# Side-chain replacements in a minibinder against a helix-turn-helix regulator

The target was a helix-turn-helix transcriptional regulator from Eubacteriales, or possibly one domain of it.

Target sequence: MPRNATKAADNVFYLARKAAEKCNDHLGIREGAAEETGIDRTRLARIEAGVLVPYPEEVLMMAHAYQAPQLCNHYCASLCPLGKKTIPPCELLQIDRLALKVMSAMQGASCVQQIILEIAGDGQITQDEVPQLEQVMKNLEAMERASMELRLWMQKYVGQ

Starting minibinder: MSRRERRLRKAREAYRLAMIAYVLGKYRLLNGEGSRRDLRRFLRKVRRMMREANREMRRAERSQ

In silico complex, binder last:
């Protein structure tokens, strides 16, 4: 059987640990990561290979030890059956990319205001207005994601 | 915000995180999910984190 090295290389928990090695050499090997997170070395290997979904408390400890707040969003948006329905997946972006995403989301906000005012005028939502509401939802989702990504950036680089 | 205020906020956040991790890990232990040895090790790390955060909070609050 071929190894699953490609799964580990793509796994967000593995990638976060490897990125954290730059600031803490101890995280370069799973034994050191086990000491920092309290998670057994063998279990960490299975999590990083994608064989096991970590428990929420393990995600908290990894996010703290690796200084990787995006791990919590990943768990809620992609691994939790409940969160998959409502939590948008977010990325820890470089500040330039983040600024563009925020500006793009703000550009859509004037459209939302217009549509909401038109609907509020009669107080009812008709079948003809469903496409406009879908556009409002898309714009609000973009604003929500941009806000969450700014918060992730702040958590990572400012400590808030 | 002063350096002391930043330290205090970070300590409170670490304490809250550790409390959540402790409650969830304890739940796993009580329900027999996974290895008892691994869970006891995890809880030891979490308790250490909690104690360290508590000490930092007390230190920051005592300044005059």
């Amino acid at each position: 059987m071929p190894r699953n090295a490609t799964k580990a290389a793509d796994n967000v928990f593995y990638l976060a640990r490897k990125a954290a090695e730059k600031c803490n050499d101890h995280l370069g090997i799973r034994e050191g990561a086990a000491e920092e997170t309290g998670i057994d070395r063998t279990r960490l290997a299975r999590i990083e290979a994608g064989v096991l979904v970590p428990y929420p408390e393990e995600v908290l400890m990894m996010a703290h030890a690796y200084q990787a707040p995006q791990l919590c969003n990943h768990y809620c948006a992609s691994l939790c059956p409940l969160g998959k329905k409502t939590i948008p997946p977010c990325e820890l972006l470089q500040i330039d990319r983040l600024a563009l995403k925020v500006m793009s989301a703000m550009q859509g906000a004037s459209c939302v205001q217009q549509i909401i005012l038109e609907i509020a005028g009669d107080g009812q939502i008709t079948q003809d207005e469903v496409p406009q509401l879908e556009q409002v939802m898309k714009n609000l989702e973009a604003m929500e994601r941009a806000s969450m990504e700014l918060r992730l950036w702040m958590q990572k680089y400012v400590g808030q | 915000m002063s350096r002391r205020e930043r330290r205090l906020r970070k300590a409170r956040e670490a304490y809250r995180l550790a409390m959540i991790a402790y409650v969830l890990g304890k739940y796993r232990l009580l329900n027999g999910e996974g290895s008892r040895r691994d869970l006891r090790r995890f809880l030891r790390k979490v308790r250490r984190m909690m104690r360290e955060a508590n000490r930092e909070m007390r230190r920051a609050e005592r300044s005059q």

All structures and binding changes described here were predicted by computation, and none was measured.

## Step 1: tryptophan in place of Lys45

With tryptophan in place of Lys45, in the binder's second helix, computed binding went down. The lysine had rested against target Glu36, Gly38 and Met61. Tryptophan kept these, reached Thr37 and hydrogen-bonded to the Glu35 backbone, but binder Leu17, Phe42 and Val46 each lost a contact. The bulky ring may have nudged the helices out of position.

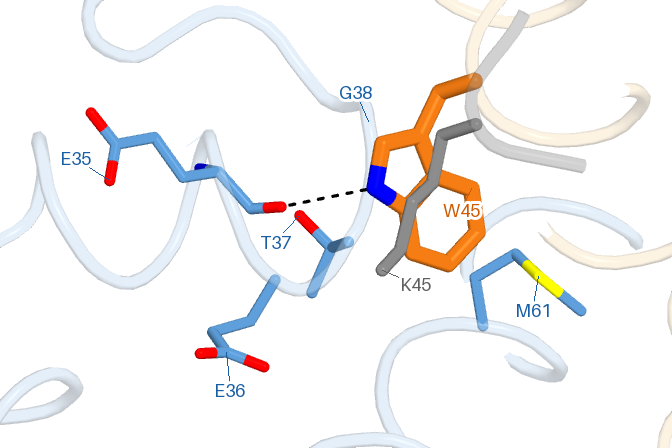
Tryptophan (orange) in place of Lys45 (gray), with target Glu35, Glu36, Thr37, Gly38 and Met61 in blue. The close-ups each come from a single predicted structure, whose polar contacts are dashed; the text follows the consensus of the predictions, so the two can differ.

## Step 2: valine in place of Arg28

Valine in place of Arg28, in the first helix, was predicted to be strongly deleterious. Arginine had lain against target Tyr55 and Glu57, forming a salt bridge with the glutamate. Short, uncharged valine cannot make that bridge, which may be why no reliable complex emerged.

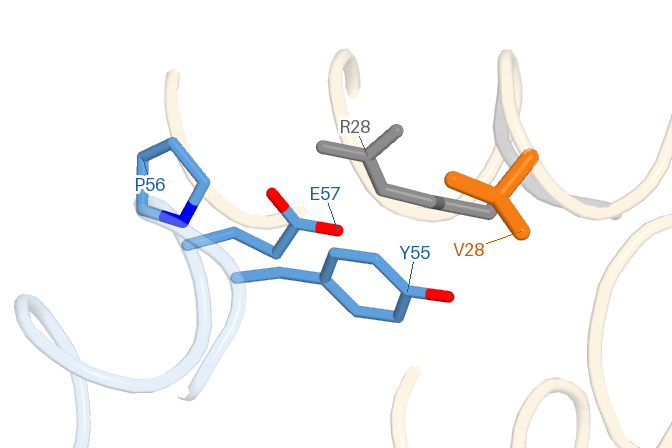
Valine in place of Arg28, overlaid on the earlier pose near target Tyr55, Pro56 and Glu57.

## Step 3: alanine in place of Gly25

Predicted affinity increased with alanine in place of Gly25, and this variant became the running best. Both residues only grazed target Glu57, although binder Arg9 gained a hydrogen bond to the backbone of target Gly159. Alanine favors helices more than glycine does, so it may have steadied the first helix.

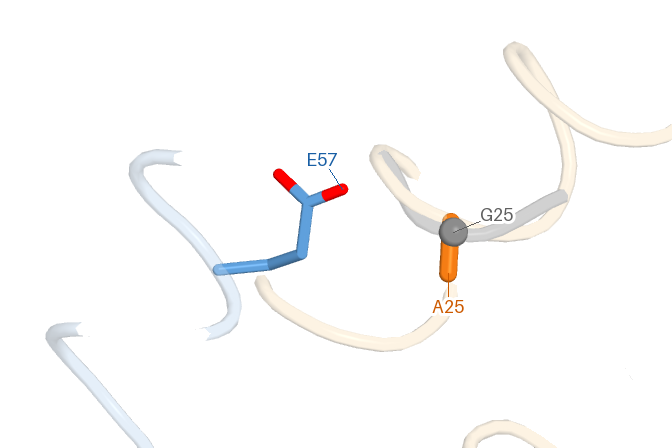
Alanine in place of Gly25, beside target Glu57.

## Step 4: valine in place of Glu13, phenylalanine in place of Ile20, isoleucine in place of Arg28

Valine in place of Glu13, phenylalanine in place of Ile20 and isoleucine in place of Arg28 together sent computed binding sharply down, leaving no dependable pose. In the first helix, Glu13 had made no lasting contact, while Ile20 had touched target Leu60. Losing the Arg28 salt bridge was a likely cause, but the other replacements may have contributed.

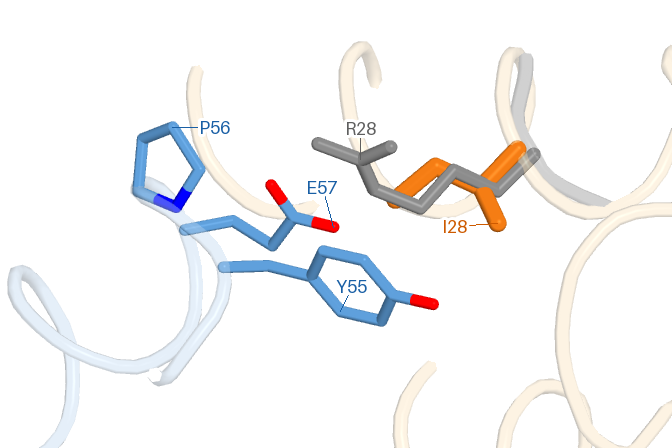
Isoleucine in place of Arg28, superimposed on the earlier pose with target Tyr55, Pro56 and Glu57.

## Step 5: tyrosine in place of Arg28

The modelled interface deteriorated greatly with tyrosine in place of Arg28, and the binder could not be placed with confidence. An aromatic ring might in principle stack on target Tyr55, but it offers no positive charge to Glu57. Size alone apparently could not substitute for arginine.

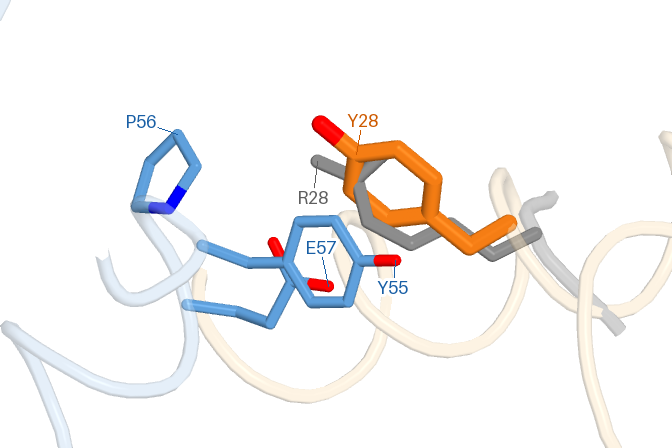
Tyrosine in place of Arg28, overlaid on the earlier pose near target Tyr55, Pro56 and Glu57.

## Step 6: leucine in place of Phe42

Leucine in place of Phe42, in the second helix, was predicted to be beneficial and joined Ala25 in the running best. It retained the ring's contacts with target Gly38, Glu57, Glu58 and Met61, giving up Ile39. Binder Ala25, Asp38 and Leu39 now met target Glu57, Arg43 and Tyr55, respectively, although Arg28 packed less against Glu57. The smaller hydrophobic side chain perhaps let its neighbors settle closer.

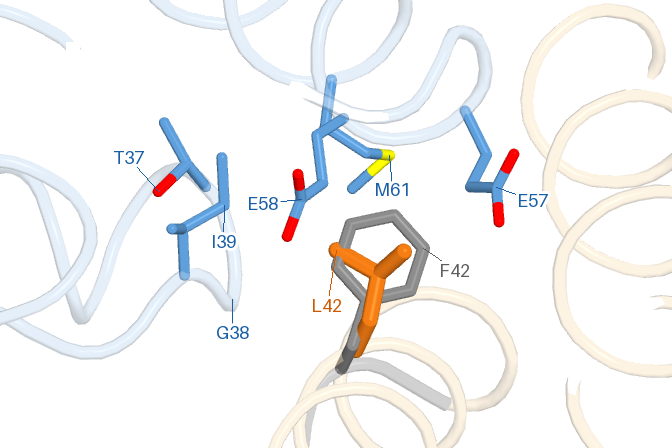
Leucine in place of Phe42, among target Thr37, Gly38, Ile39, Glu57, Glu58 and Met61.

## Step 7: asparagine in place of Asp38

Asparagine in place of Asp38 left predicted affinity about the same and was not kept. This second-helix aspartate had sat near the like-charged target Asp40 while forming a salt bridge with target Arg43. Asparagine merely brushed both, so removing the charge plausibly cancelled a repulsion and an attraction together.

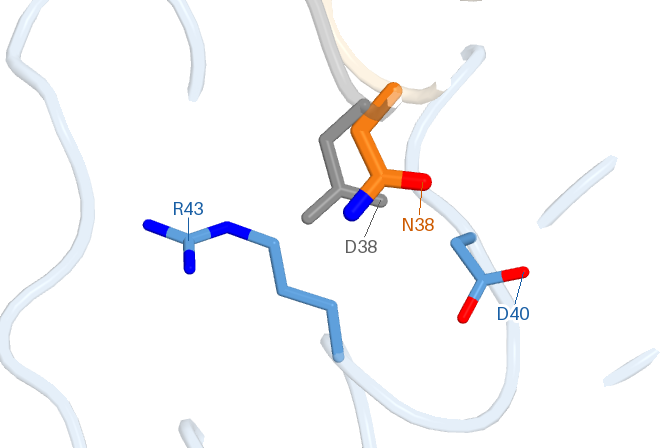
Asparagine in place of Asp38, near target Asp40 and Arg43.

## Step 8: valine in place of Leu17, asparagine in place of Val23, tryptophan in place of Leu39

With valine in place of Leu17, asparagine in place of Val23 and tryptophan in place of Leu39, the modelled interface improved, and all three entered the running best. In the first helix, Val17 preserved contact with target Leu60 and His64, while position 23 stayed clear of the target. In the second, Leu39 had reached only target Tyr55, whereas tryptophan also covered Glu57 and Glu58.

Binder Ala21 and Arg28 regained packing, while Ala25, Asp38 and Leu42 lost some. The broad tryptophan ring was an appealing explanation, but no replacement was tested alone.

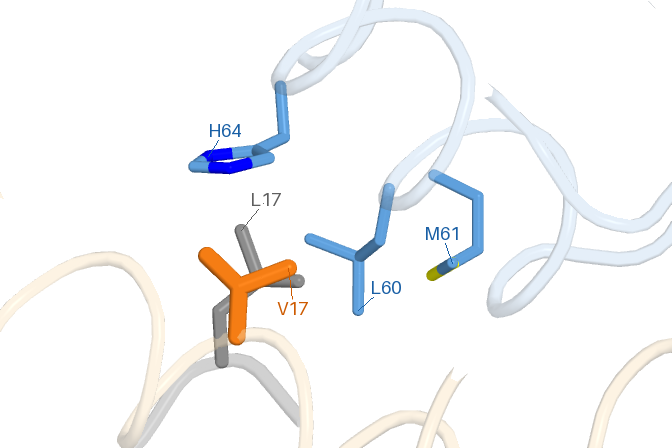
Valine in place of Leu17, with target Leu60, Met61 and His64.

## Step 9: tryptophan in place of Ala14

Predicted affinity decreased with tryptophan in place of Ala14. This first-helix alanine had scarcely reached target His64. Tryptophan lay against it, but binder Val17 lost that same histidine and Leu42 lost target Gly38, suggesting that the ring displaced existing packing.

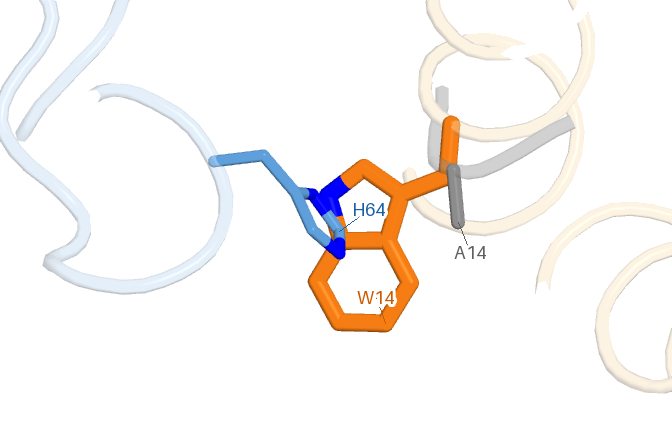
Tryptophan in place of Ala14, beside target His64.

## Step 10: alanine in place of Arg9

Alanine in place of Arg9 was predicted to be neutral, and the running best stood. Early in the first helix, arginine had touched Gly159 near the end of the target chain, whereas alanine made no persistent contact. This peripheral interaction seemed dispensable.

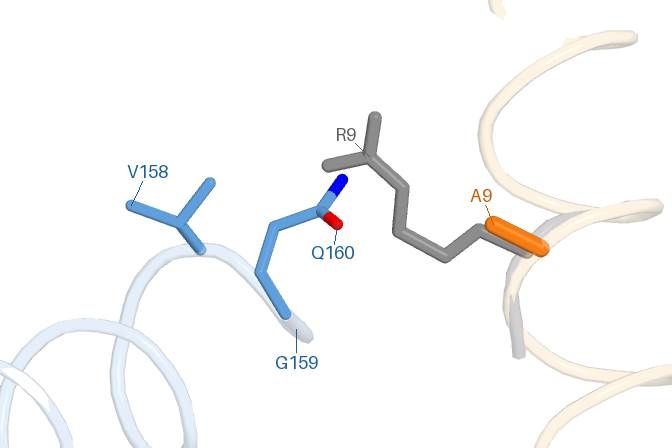
Alanine in place of Arg9, with target Val158, Gly159 and Gln160.

## Step 11: valine in place of Ala21, serine in place of Arg41, aspartate in place of Lys45

Computed binding went down steeply with valine in place of Ala21, serine in place of Arg41 and aspartate in place of Lys45. Val21 added target Leu60 to its Met61 contact. In the second helix, Arg41 had lain along the target's Gly38–Asp40 loop and formed a salt bridge with Asp40; serine offered only a hydrogen bond to the Gly38 backbone. Asp45 lost target Glu36. Shedding positive charge and adding negative charge probably suited this acidic surface poorly, though the effects were not separated.

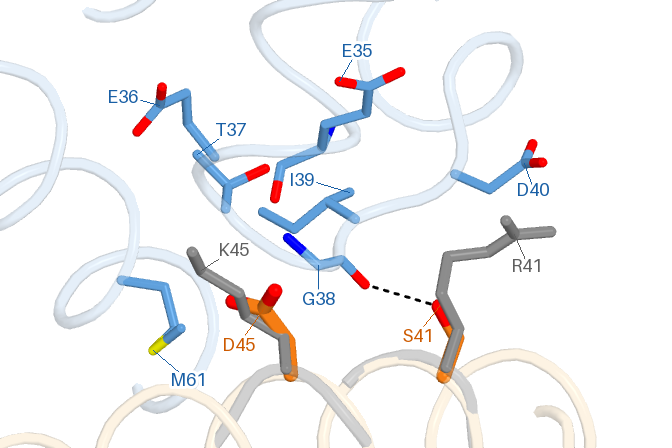
Aspartate in place of Lys45 and serine in place of Arg41, with target Glu35 through Asp40 and Met61.

## Step 12: histidine in place of Arg41, glutamate in place of Lys45, leucine in place of Val46

The combination of histidine in place of Arg41, glutamate in place of Lys45 and leucine in place of Val46 was predicted to be highly deleterious. His41 touched target Asp40 without a salt bridge, and Glu45 lost target Glu36. Leu46 still met target Met61, but binder Met49 shifted from that methionine to Thr37. Charge mismatch was again plausible, possibly compounded by crowding around Met61.

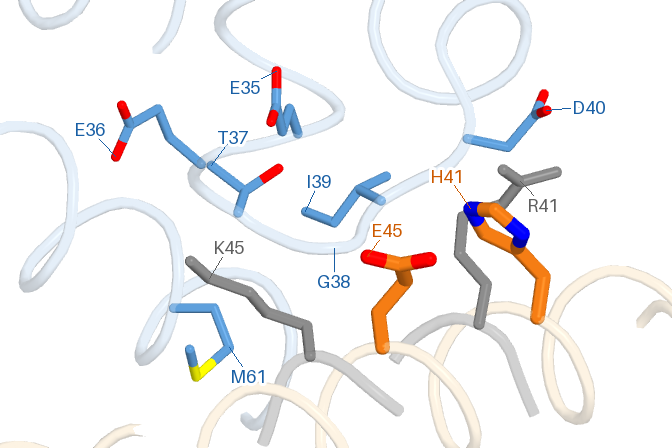
Histidine in place of Arg41 and glutamate in place of Lys45, with target Glu35 through Asp40 and Met61.

## Step 13: lysine in place of Arg28, isoleucine in place of Gly34, tyrosine in place of Lys45

Lysine in place of Arg28, isoleucine in place of Gly34 and tyrosine in place of Lys45 brought a large decrease in predicted affinity, with no trustworthy pose to inspect. Lysine conserved the charge at position 28. Gly34, in the binder's connecting loop, had skimmed target Tyr55, and isoleucine might have strained that turn. Tyr45 removed a positive charge near target Glu36. The cause remained unresolved.

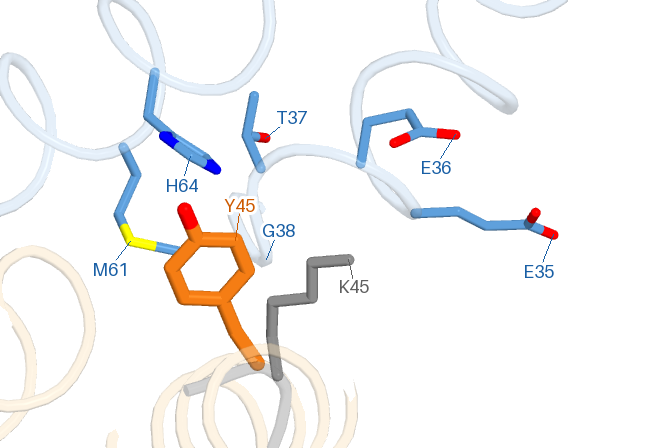
Tyrosine in place of Lys45, overlaid on the earlier pose with target Glu35 through Gly38, Met61 and His64.

## Step 14: tyrosine in place of Asp38

With tyrosine in place of Asp38, the modelled interface deteriorated. The aspartate had sat close to the like-charged target Asp40. Tyrosine packed against target Ile39, Asp40, Arg43 and Glu58 and hydrogen-bonded to Glu58. However, binder Trp39 lost Glu58 and Arg41 lost packing on the target loop, so the ring may have gained its contacts at its neighbors' expense.

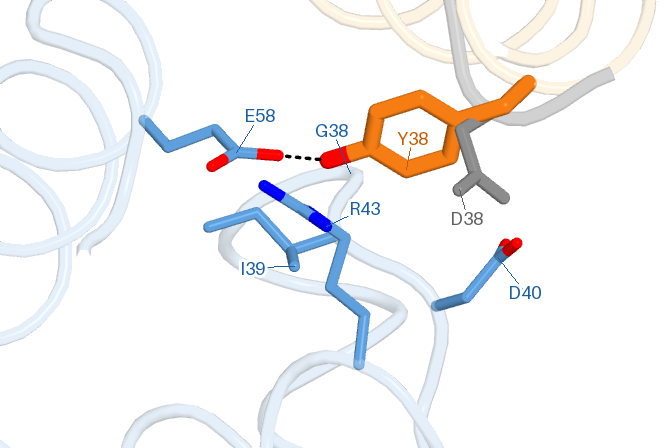
Tyrosine in place of Asp38, among target Gly38, Ile39, Asp40, Arg43 and Glu58.

## Step 15: leucine in place of Ala21, glycine in place of Ala25, phenylalanine in place of Val46

Leucine in place of Ala21, glycine in place of Ala25 and phenylalanine in place of Val46 drove computed binding far down, and no convincing complex formed. Ala21 and Val46 had both touched target Met61, from different helices, so enlarging both may have overfilled the space. Glycine also undid the replacement from step 3.

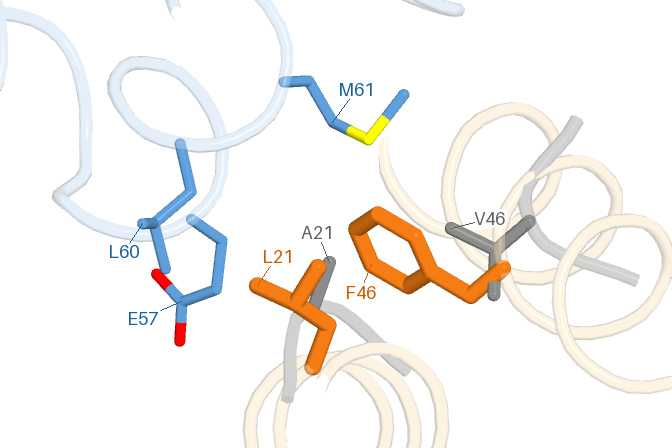
Leucine in place of Ala21 and phenylalanine in place of Val46, near target Glu57, Leu60 and Met61.

## Step 16: alanine in place of Leu24, lysine in place of Arg28, leucine in place of Arg41

Computed binding held roughly level with alanine in place of Leu24, lysine in place of Arg28 and leucine in place of Arg41, so the running best was retained. Ala24 still touched target Glu57, and Lys28 preserved the salt bridge to it while losing Tyr55. Lysine alone was therefore unlikely to explain step 13. Leu41 touched target Asp40 but could not pair with its charge; binder Arg37 took over that salt bridge, perhaps compensating.

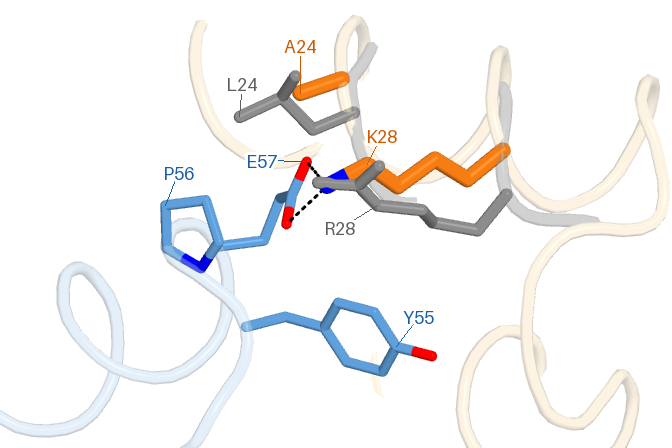
Lysine in place of Arg28 and alanine in place of Leu24, with target Tyr55, Pro56 and Glu57.

## Step 17: leucine in place of Arg28

Predicted affinity decreased drastically with leucine in place of Arg28, and the binder's placement became uncertain. Like valine, isoleucine and tyrosine, leucine could not form the salt bridge with target Glu57, which again pointed to charge as the requirement.

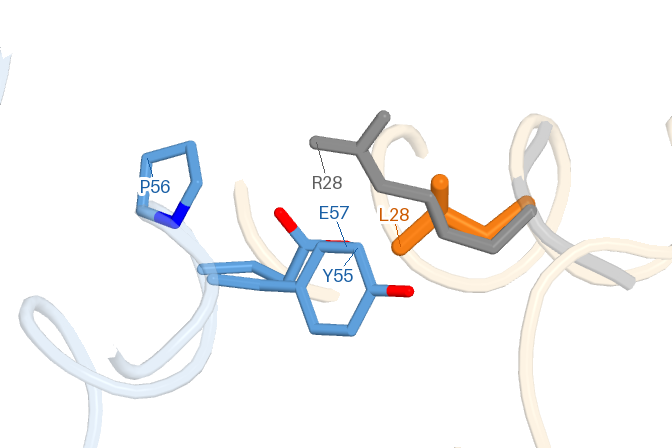
Leucine in place of Arg28, superimposed on the earlier pose with target Tyr55, Pro56 and Glu57.

## The final design and the target's preferences

The best design overall came from step 8, carried Val17, Asn23, Ala25, Trp39 and Leu42, and was predicted to bind far better than the starting design, with a confidently modelled interface.

Final sequence: MSRRERRLRKAREAYRVAMIAYNLAKYRLLNGEGSRRDWRRLLRKVRRMMREANREMRRAERSQ

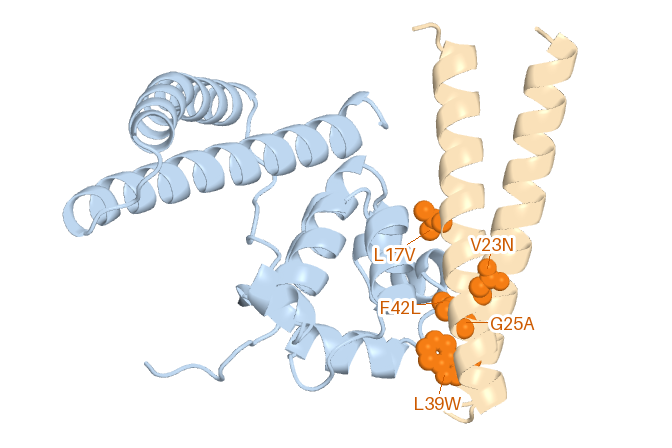
The final complex, with the target pale blue, the binder pale orange and side chains that differ from the start as orange spheres.

Above all, the predictions favored a long, positive side chain at binder position 28, paired with target Glu57. Arginine served, as did lysine in one combination, while every uncharged substitute lost the pose. They also favored positive charge toward target Asp40, from Arg41 or possibly Arg37, and lysine at position 45 near target Glu36.

Around target Leu60, Met61 and His64, the predictions favored small to medium hydrophobic side chains: binder Val17, Ile20, Ala21, Leu42, Val46 and Met49. Alanine was preferred to glycine at position 25. Tryptophan was accommodated at position 39, across target Tyr55, Glu57 and Glu58, although its individual contribution was unknown.

The predictions argued against large aromatic rings at binder positions 14, 38 and 45, where new contacts came with the loss of existing ones. Less certainly, since these replacements came in combinations, they discouraged acidic residues at position 45 and extra bulk at positions 21 and 46.